Substitutions in a nanobody designed against a Pseudooceanicola DUF6455 protein

A glutamate in a surface loop distinguished the site on the target, the DUF6455 domain-containing protein from Pseudooceanicola: it formed a salt bridge with the starting nanobody in an interface otherwise built from packing and hydrogen bonds. All structures and binding effects described here were computed, and none was measured.

Target sequence: MRTLGDTNTHVFLLKRMARATGADLSPMEEAAWSAAVTRCRSCACPGLCEAKLETAERTGDGMSEAPGFCENRDLLRSLRP

Starting nanobody (VHH) sequence: QVQLVESGGGSVQAGGSLRLSCAASGYTDGIVLVAWFRQAPGKGDERVAVIGTRKGRTNYADSVKGRFTISQDNAKNTVYLQMNSLKPEDTALYYCASFTLESPYTLKQNWGQGTQVTVSS

Predicted complex (target, then binder):
């Protein structure tokens, strides 16, 4: 059985990544959001994710897209204006 | 296991209209999000439009706002892209993607193979 990361941690990481990439979450229903959080909890490198977010947030410039390791990269890309 | 098939592409003169279809089959009850993308020669993929299939909320790329409309027909498990006032720069391979909730923990993505749209001046 694979151990998933902490739910609260990954809710915040995913919200931060959506904000940083400019994704509009309004088309998503709650159950889909919960499943996307679970995908985020399967991430092998949450520390690298947090480091990239800290950089994007510090500069205020955001990201053009989520990092290649992000399990939700394609979902977030689908939600970008 | 969702299968997506695009149709409705073709050649049209600038100013014309086309309607693309993205027909879903298989486990369609779990589909929660459908997006249209396009890939022009020498360019990266661009997300054109997205619809949340439960509430019908949409979002569009700035380049197509006011010209393109995404919609759905749940009875036919089909999402449409109505494209009006077409320009040569809209020439691309258009393809759809779906996101399907297969369990409370599994969000699966599927891609269609695409339909070509060519707009001549």
């Amino acid at each position: 059985m694979r151990t998933l990361g902490d739910t609260n941690t990954h809710v915040f990481l995913l919200k931060r990544m959506a904000r940083a990439t400019g994704a509009d979450l309004s088309p998503m229903e709650e159950a889909a959001w919960s499943a996307a959080v679970t995908r985020c909890r399967s991430c092998a490198c949450p520390g690298l994710c947090e480091a990239k977010l800290e950089t994007a947030e510090r500069t205020g410039d955001g990201m053009s897209e989520a990092p290649g390791f992000c399990e939700n990269r394609d979902l977030l890309r689908s939600l970008r204006p | 296991q969702v299968q997506l098939v695009e149709s409705g592409g073709g050649s049209v003169q600038a100013g014309g209209s086309l309607r693309l279809s993205c027909a879903a089959s298989g486990y369609t009850d779990g589909i929660v999000l459908v997006a249209w993308f396009r890939q022009a020669p020498g360019k990266g993929d661009e997300r054109v439009a997205v619809i949340g299939t439960r509430k019908g909320r949409t979002n569009y790329a700035d380049s197509v706002k006011g010209r393109f409309t995404i919609s759905q027909d749940n009875a036919k498990n089909t999402v449409y892209l109505q494209m009006n006032s077409l320009k040569p720069e809209d020439t691309a391979l258009y393809y759809c993607a779906s996101f399907t909730l297969e369990s409370p923990y599994t969000l699966k993505q599927n891609w269609g193979q695409g339909t070509q749209v060519t707009v001549s001046s």

Residues were numbered sequentially along each chain, without an antibody numbering scheme. The glutamate, target E29, paired with binder R54 in CDR2. CDR1 met target P27, A32 and L79, while CDR3 lay against the helices carrying target R39, D74 and L75. Framework residues F37, R47 and W111 added contacts between target D74 and R80. Each design was made from, and compared with, the best design up to that point, termed the baseline.

(1) The binder substitutions V50I, R54Y and L107R together caused a large decrease in predicted affinity, and the complex could no longer be modelled with confidence. In CDR2, V50 had only grazed target P27 and S78, whereas R54 had supplied the charge that paired with E29. In CDR3, L107 had rested on target R39 and L75, so arginine there may have been repelled by R39. The individual effects were not separated.

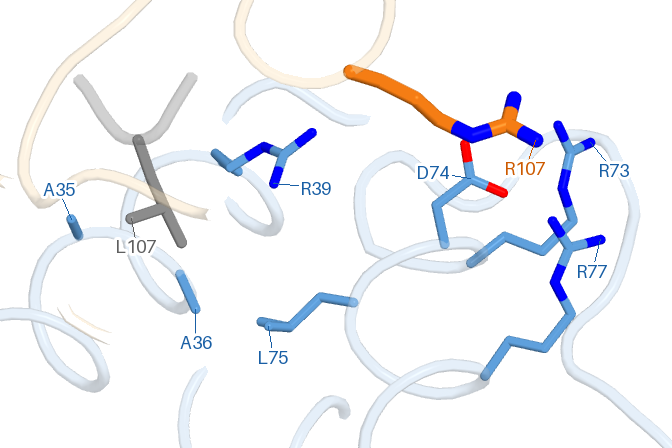
L107R overlaid on the baseline pose near target R39, D74 and L75, with the old side chain in gray, the new one in orange and target residues in blue. Only one of the repeated predictions is pictured each time, with dashes for its possible hydrogen bonds; the description keeps to bonds found in a majority of the models.

(2) R57Y, in CDR2, left predicted affinity essentially unchanged. Tyrosine lay against target S26 as arginine had, suggesting that this contact did not require a positive charge. The baseline kept R57.

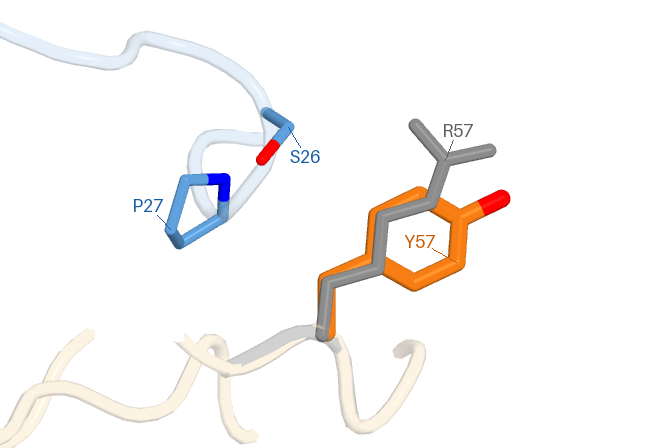
R57Y beside target S26 and P27.

(3) Combining L33M, G52E and L101P had a strongly negative predicted effect, with no reliable binding pose. L33 in CDR1 had made hydrophobic contact with target P27 and L79, and L101 in CDR3 with target A31. G52 in CDR2 had just reached target P27, where a charged side chain may have lacked room, although any of the substitutions could have been responsible.

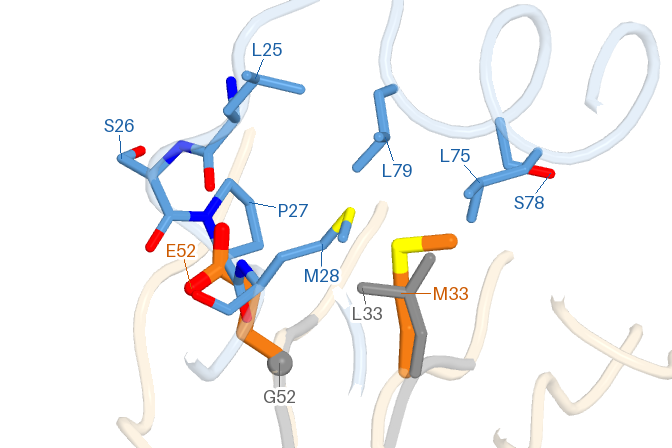
L33M and G52E overlaid on the baseline pose near target P27, M28 and L79.

(4) Predicted affinity decreased with F99Y in CDR3. Phenylalanine had packed against target D74, L75 and S78. Tyrosine kept the packing with L75 and S78 and formed hydrogen bonds to S78 and the backbone of D74 and L75. These bonds may not have repaid the cost of stripping water from the hydroxyl and fitting a longer, rigid side chain against the helix.

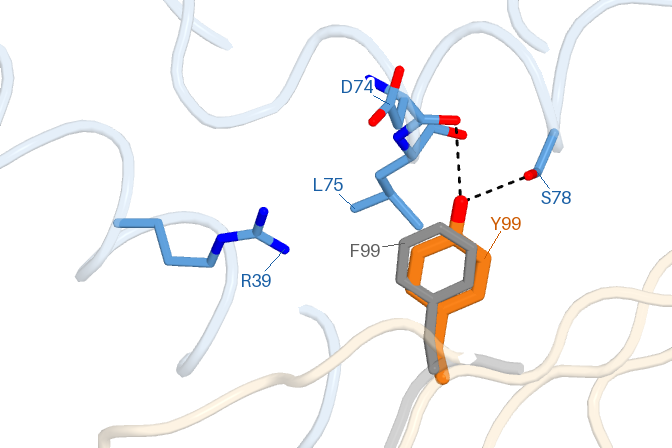
F99Y beside target D74, L75 and S78.

(5) With V32L, L33Y and T106V, predicted affinity fell steeply and the nanobody's placement became uncertain. V32 had contacted target A32, and L33 target P27 and L79, so enlarging both CDR1 residues may have crowded the interface. T106 in CDR3, which had only brushed target A35, lost its hydroxyl at the same time.

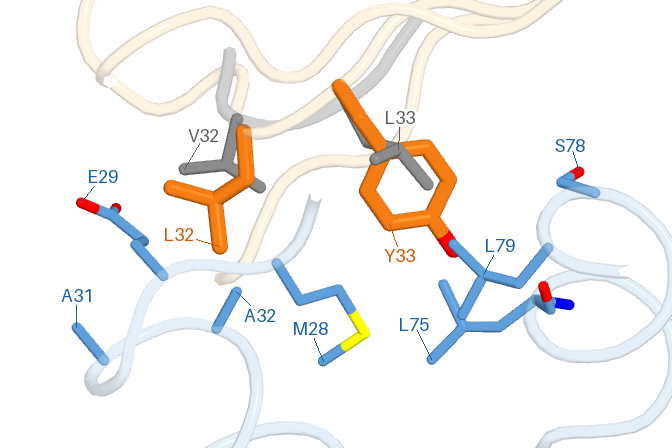
L33Y and V32L overlaid on the baseline pose near target M28, A32 and L79.

(6) The predicted effect of V32P, L33I and R54S was strongly negative, and no dependable pose emerged. Serine could not replace the salt bridge from R54 to target E29. Proline and the β-branched isoleucine may also have reshaped CDR1 where it had met target A32, P27 and L79.

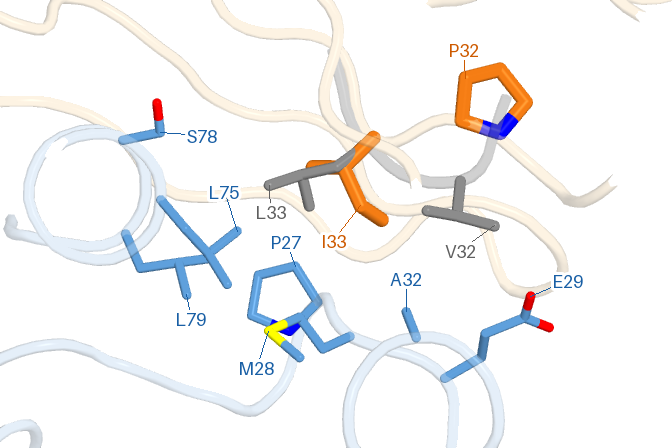
L33I and V32P overlaid on the baseline pose near target P27, A32 and L79.

(7) R54F, P104N and L107M greatly decreased predicted affinity, leaving the binding mode unresolved. Phenylalanine removed the charge facing target E29. In CDR3, the rigid P104 near target A35 and the branched L107 against target R39 and L75 both gave way to more flexible residues, which may have loosened the loop.

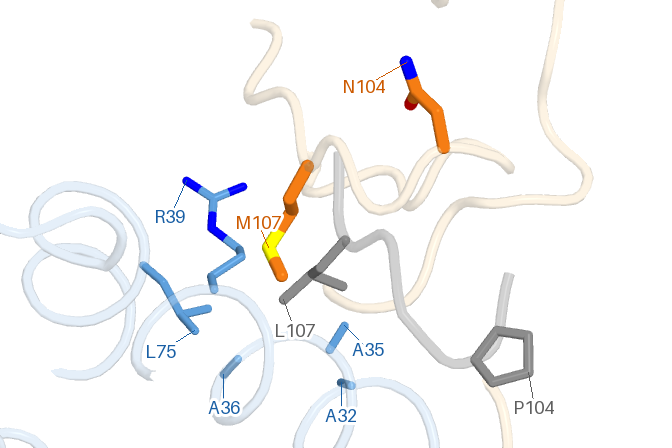
L107M and P104N with target A35, R39 and L75.

(8) A design carrying G52M, R57A and L101Y showed a large decrease in predicted affinity and could not be placed reliably. Alanine shortened the side chain that had met target S26, while methionine and tyrosine added bulk near target P27 and A31, respectively. Crowding was a plausible cause but was not tested separately.

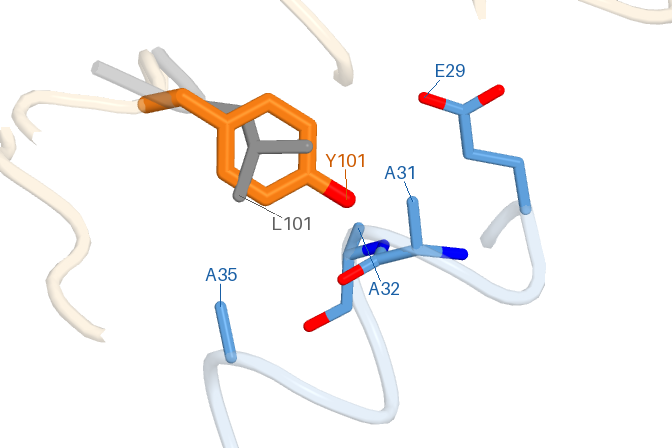
L101Y overlaid on the baseline pose near target A31, A32 and A35.

(9) T100V, L101P and Q109I, all in CDR3, had a strongly negative predicted effect and gave no trustworthy complex. T100 had made no persistent contact, and L101 had touched target A31. Q109 had hydrogen-bonded to target R39 and D74, which an isoleucine side chain cannot do.

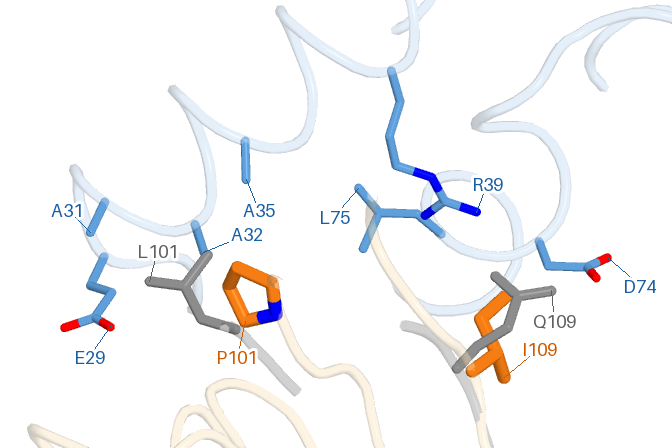
L101P and Q109I overlaid on the baseline pose near target A31, R39 and D74.

(10) L101P alone decreased predicted affinity sharply, again without a reliable pose. Leucine had contacted only target A31, so the likelier cause was that proline, which restricts backbone angles and lacks an amide hydrogen, distorted CDR3. This substitution could have sufficed for the losses in designs 3 and 9, which therefore said little about their other substitutions.

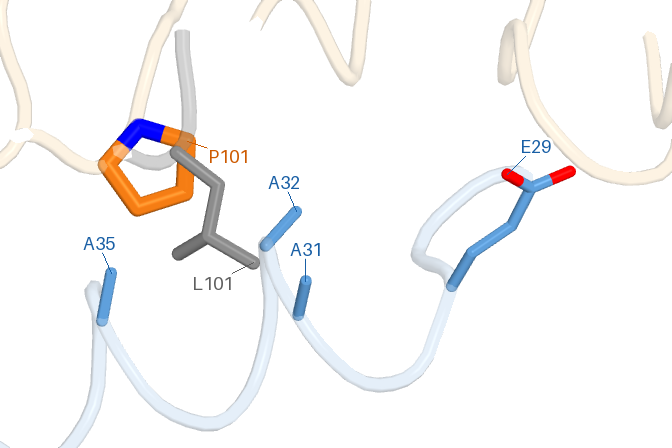
L101P with target A31, A32 and A35.

(11) R54Y, F99V and Y105W produced a large drop in predicted affinity, and the interface was no longer well defined. The charge that paired with target E29 was removed, valine was probably too short to reach target D74, L75 and S78 as F99 had, and tryptophan enlarged the CDR3 ring that had lain on target T38. No one change could be singled out.

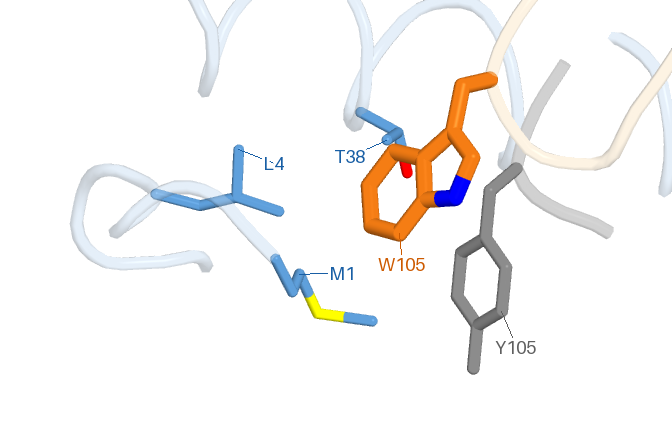
Y105W with target M1, L4 and T38.

(12) For L101G, E102L and Q109L, the predicted effect was strongly negative, with no convincing pose. Glycine removed the side chain facing target A31 and may have made CDR3 too mobile. E102 had lacked a stable contact, but leucine at 109 could not keep the hydrogen bonds to target R39 and D74.

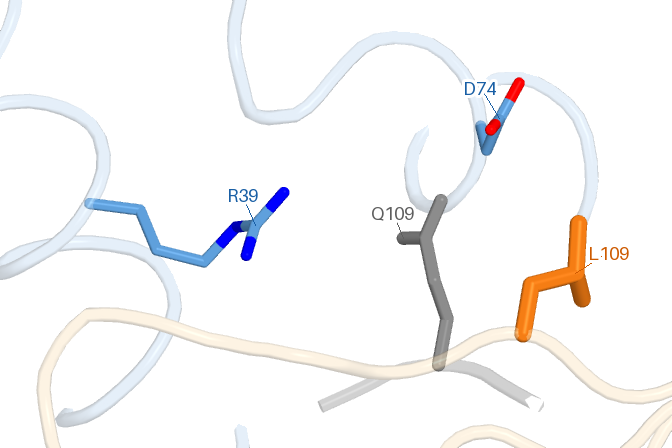
Q109L with target R39 and D74.

(13) F99Q increased predicted affinity, and this design became the baseline. Glutamine kept the contact with target L75 but gave up those with D74 and S78, while the backbone of binder L107 gained a hydrogen bond to target R39. The slimmer, flexible side chain may have allowed CDR3 to settle differently against the helices.

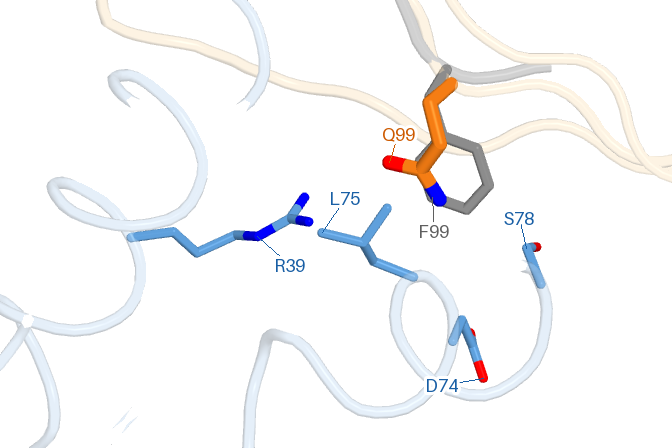
F99Q beside target R39, D74, L75 and S78.

(14) Predicted affinity decreased greatly with Q99E, and a confident model was not obtained. Glutamate is nearly the same shape as the glutamine that had touched target L75, which pointed to charge as the cause. A carboxylate was probably unfavorable beside that hydrophobic residue and the acidic target D74.

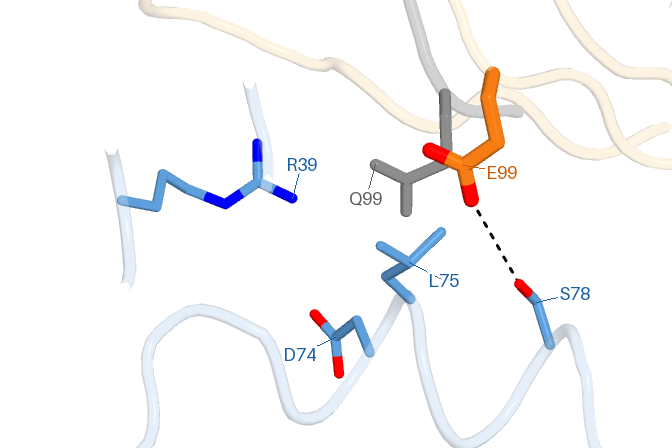
Q99E with target R39, D74 and L75.

(15) Q99F, T106N and Q109R gave a large increase in predicted affinity and were carried forward as the baseline. The restored F99 again covered target D74, L75 and S78. Q109 had contacted target D74 and hydrogen-bonded to the L75 backbone; R109 kept the D74 contact and formed a salt bridge with it. The light contact of residue 106 moved from target A35 to R39. Binder L107 gained packing against target A35 but lost its backbone bond to R39, and binder R47 lost its bond to the target R80 backbone. Charge pairing with D74 was a plausible contributor, although it was not isolated.

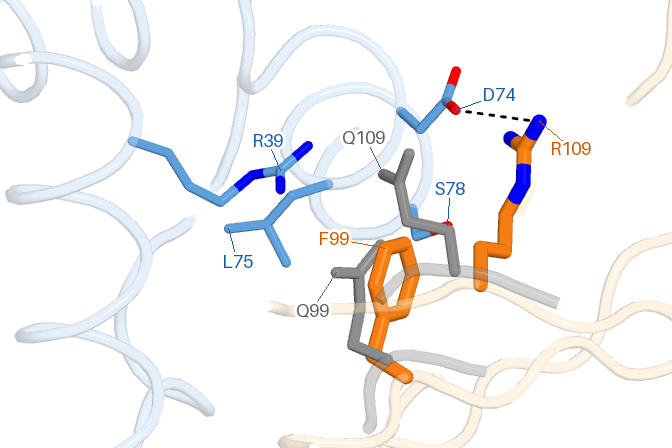
Q99F and Q109R beside target R39, D74, L75 and S78.

(16) The predicted effect of K55E, L101A and E102L was positive, and all three entered the baseline. In CDR2, E55 kept the packing and backbone hydrogen bond that lysine had made with target E29, despite bringing like charges together. The backbone of binder T53 gained a bond to E29, and binder R57 gained packing with target P27 and a bond to the M28 backbone. In CDR3, A101 gave up target A31 and only skimmed A35, while residue 102 still made no steady contact. Binder L33 lost its packing with target P27 and L79. A closer fit of CDR2 to the target loop may have outweighed these losses, but the responsible substitution was not identified.

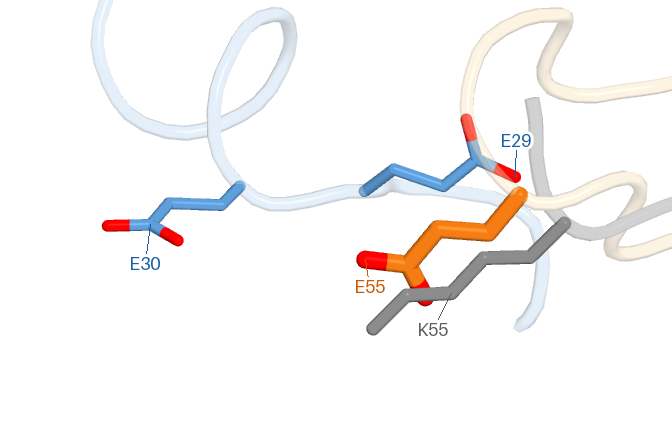
K55E beside target E29 and E30.

(17) R57K decreased predicted affinity. Arginine had packed against target P27 and E29, bonded to the M28 backbone, and bonded to E29 through its own backbone. Lysine retained only the P27 contact. Further away, binder Y105 lost its backbone bond to target R39 and its contact with S42, and binder L107 lost its packing against R39. In this baseline, the reach and hydrogen-bonding geometry of arginine apparently mattered beyond its charge.

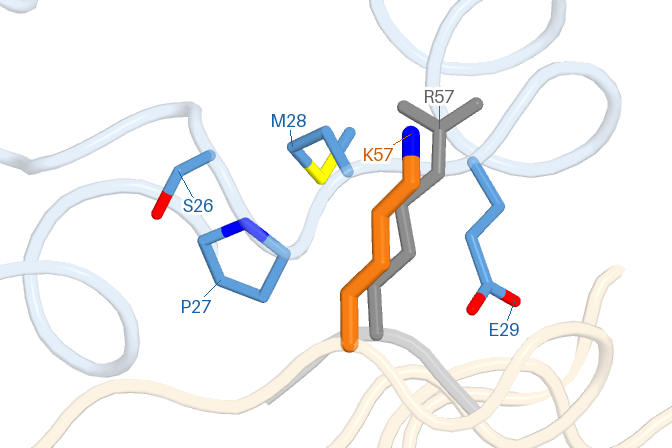
R57K beside target P27, M28 and E29.

(18) Introducing T100I, A101P and N106T into CDR3 had a strongly negative predicted effect and left the pose undetermined. T100 had no lasting contact, and A101 and N106 had only grazed target A35 and R39, respectively. A change in loop shape was thus more plausible than lost packing, consistent with the earlier result for proline at 101.

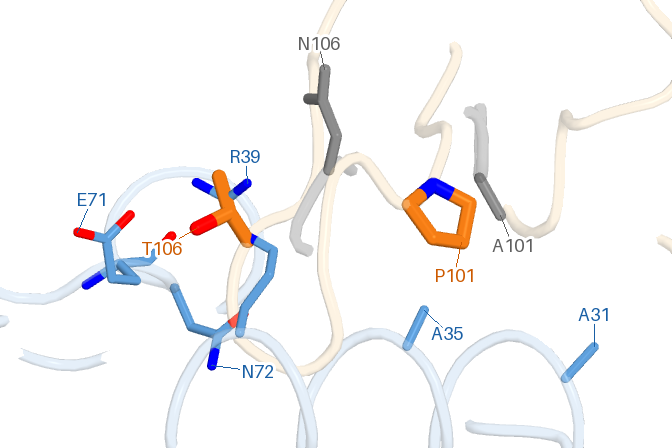
N106T and A101P overlaid on the baseline pose near target A31, A35 and R39.

(19) N106T by itself caused a large decrease in predicted affinity. Both residues made only marginal contact with target R39, so the contacts did not explain the result. Asparagine may have supported a CDR3 conformation less accessible to β-branched threonine. The reversal suggested that T106N had contributed to the gain in design 15.

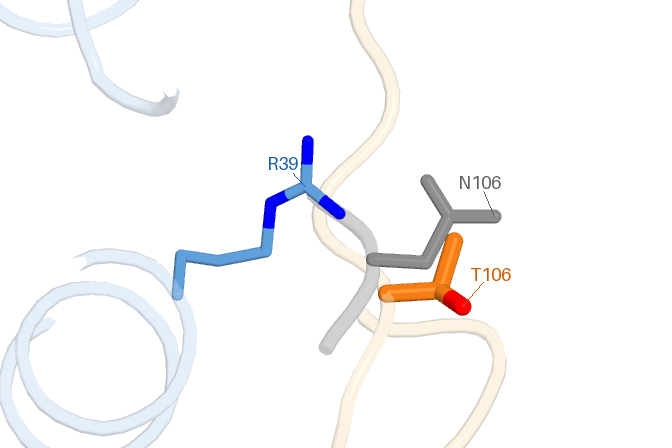
N106T beside target R39.

Design 16 was the best overall, with a confidently modelled interface and much higher predicted affinity than the starting nanobody. It differed from the start by K55E, L101A, E102L, T106N and Q109R.

Final nanobody sequence: QVQLVESGGGSVQAGGSLRLSCAASGYTDGIVLVAWFRQAPGKGDERVAVIGTREGRTNYADSVKGRFTISQDNAKNTVYLQMNSLKPEDTALYYCASFTALSPYNLKRNWGQGTQVTVSS

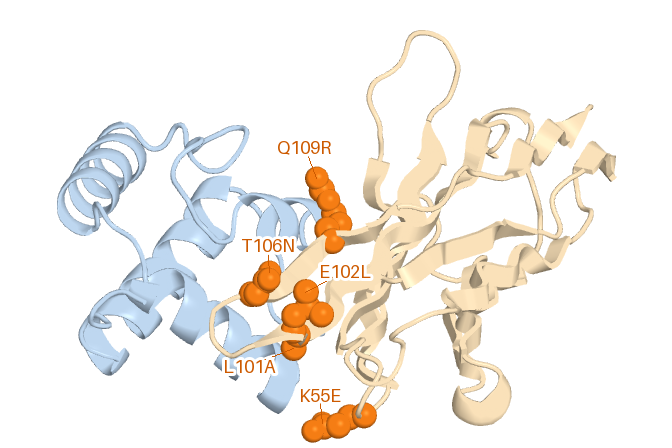
The whole final complex, with the target in pale blue, the binder in pale orange and the side chains that differ from the start as orange spheres.

The predictions favored a binder that engaged both the target's E29 loop and its helices. In CDR2, the backbone of residues 53 to 57 hydrogen-bonded to target E29, and the original R54 salt bridge was absent from the final model. Arginine was preferred to lysine at binder position 57, against target P27 and M28, with binder V50 and N59 also meeting P27. In the framework, F37, D45 and R47 engaged target R77 and S78, although these positions were never varied.

In CDR3, the favored arrangement had arginine at 109 opposite target D74, leucine at 107 against target A35, A36 and R39, and tyrosine at 105 against target M1, L4, T38 and S42. Position 99 was best served by an uncharged side chain on target L75: glutamine was preferred in the starting background, while the best design carried phenylalanine. Asparagine was strongly preferred to threonine at 106 despite its scant contact, and alanine was accommodated at 101.

Single substitutions argued against proline at binder position 101, glutamate at 99 and threonine at 106, and less strongly against tyrosine at 99 and lysine at 57. Changes to CDR1, bulk at 52, replacement of R54 or L107, and hydrophobic residues at 109 appeared only in combinations with much lower predicted affinity, so the case for avoiding each of them was less certain.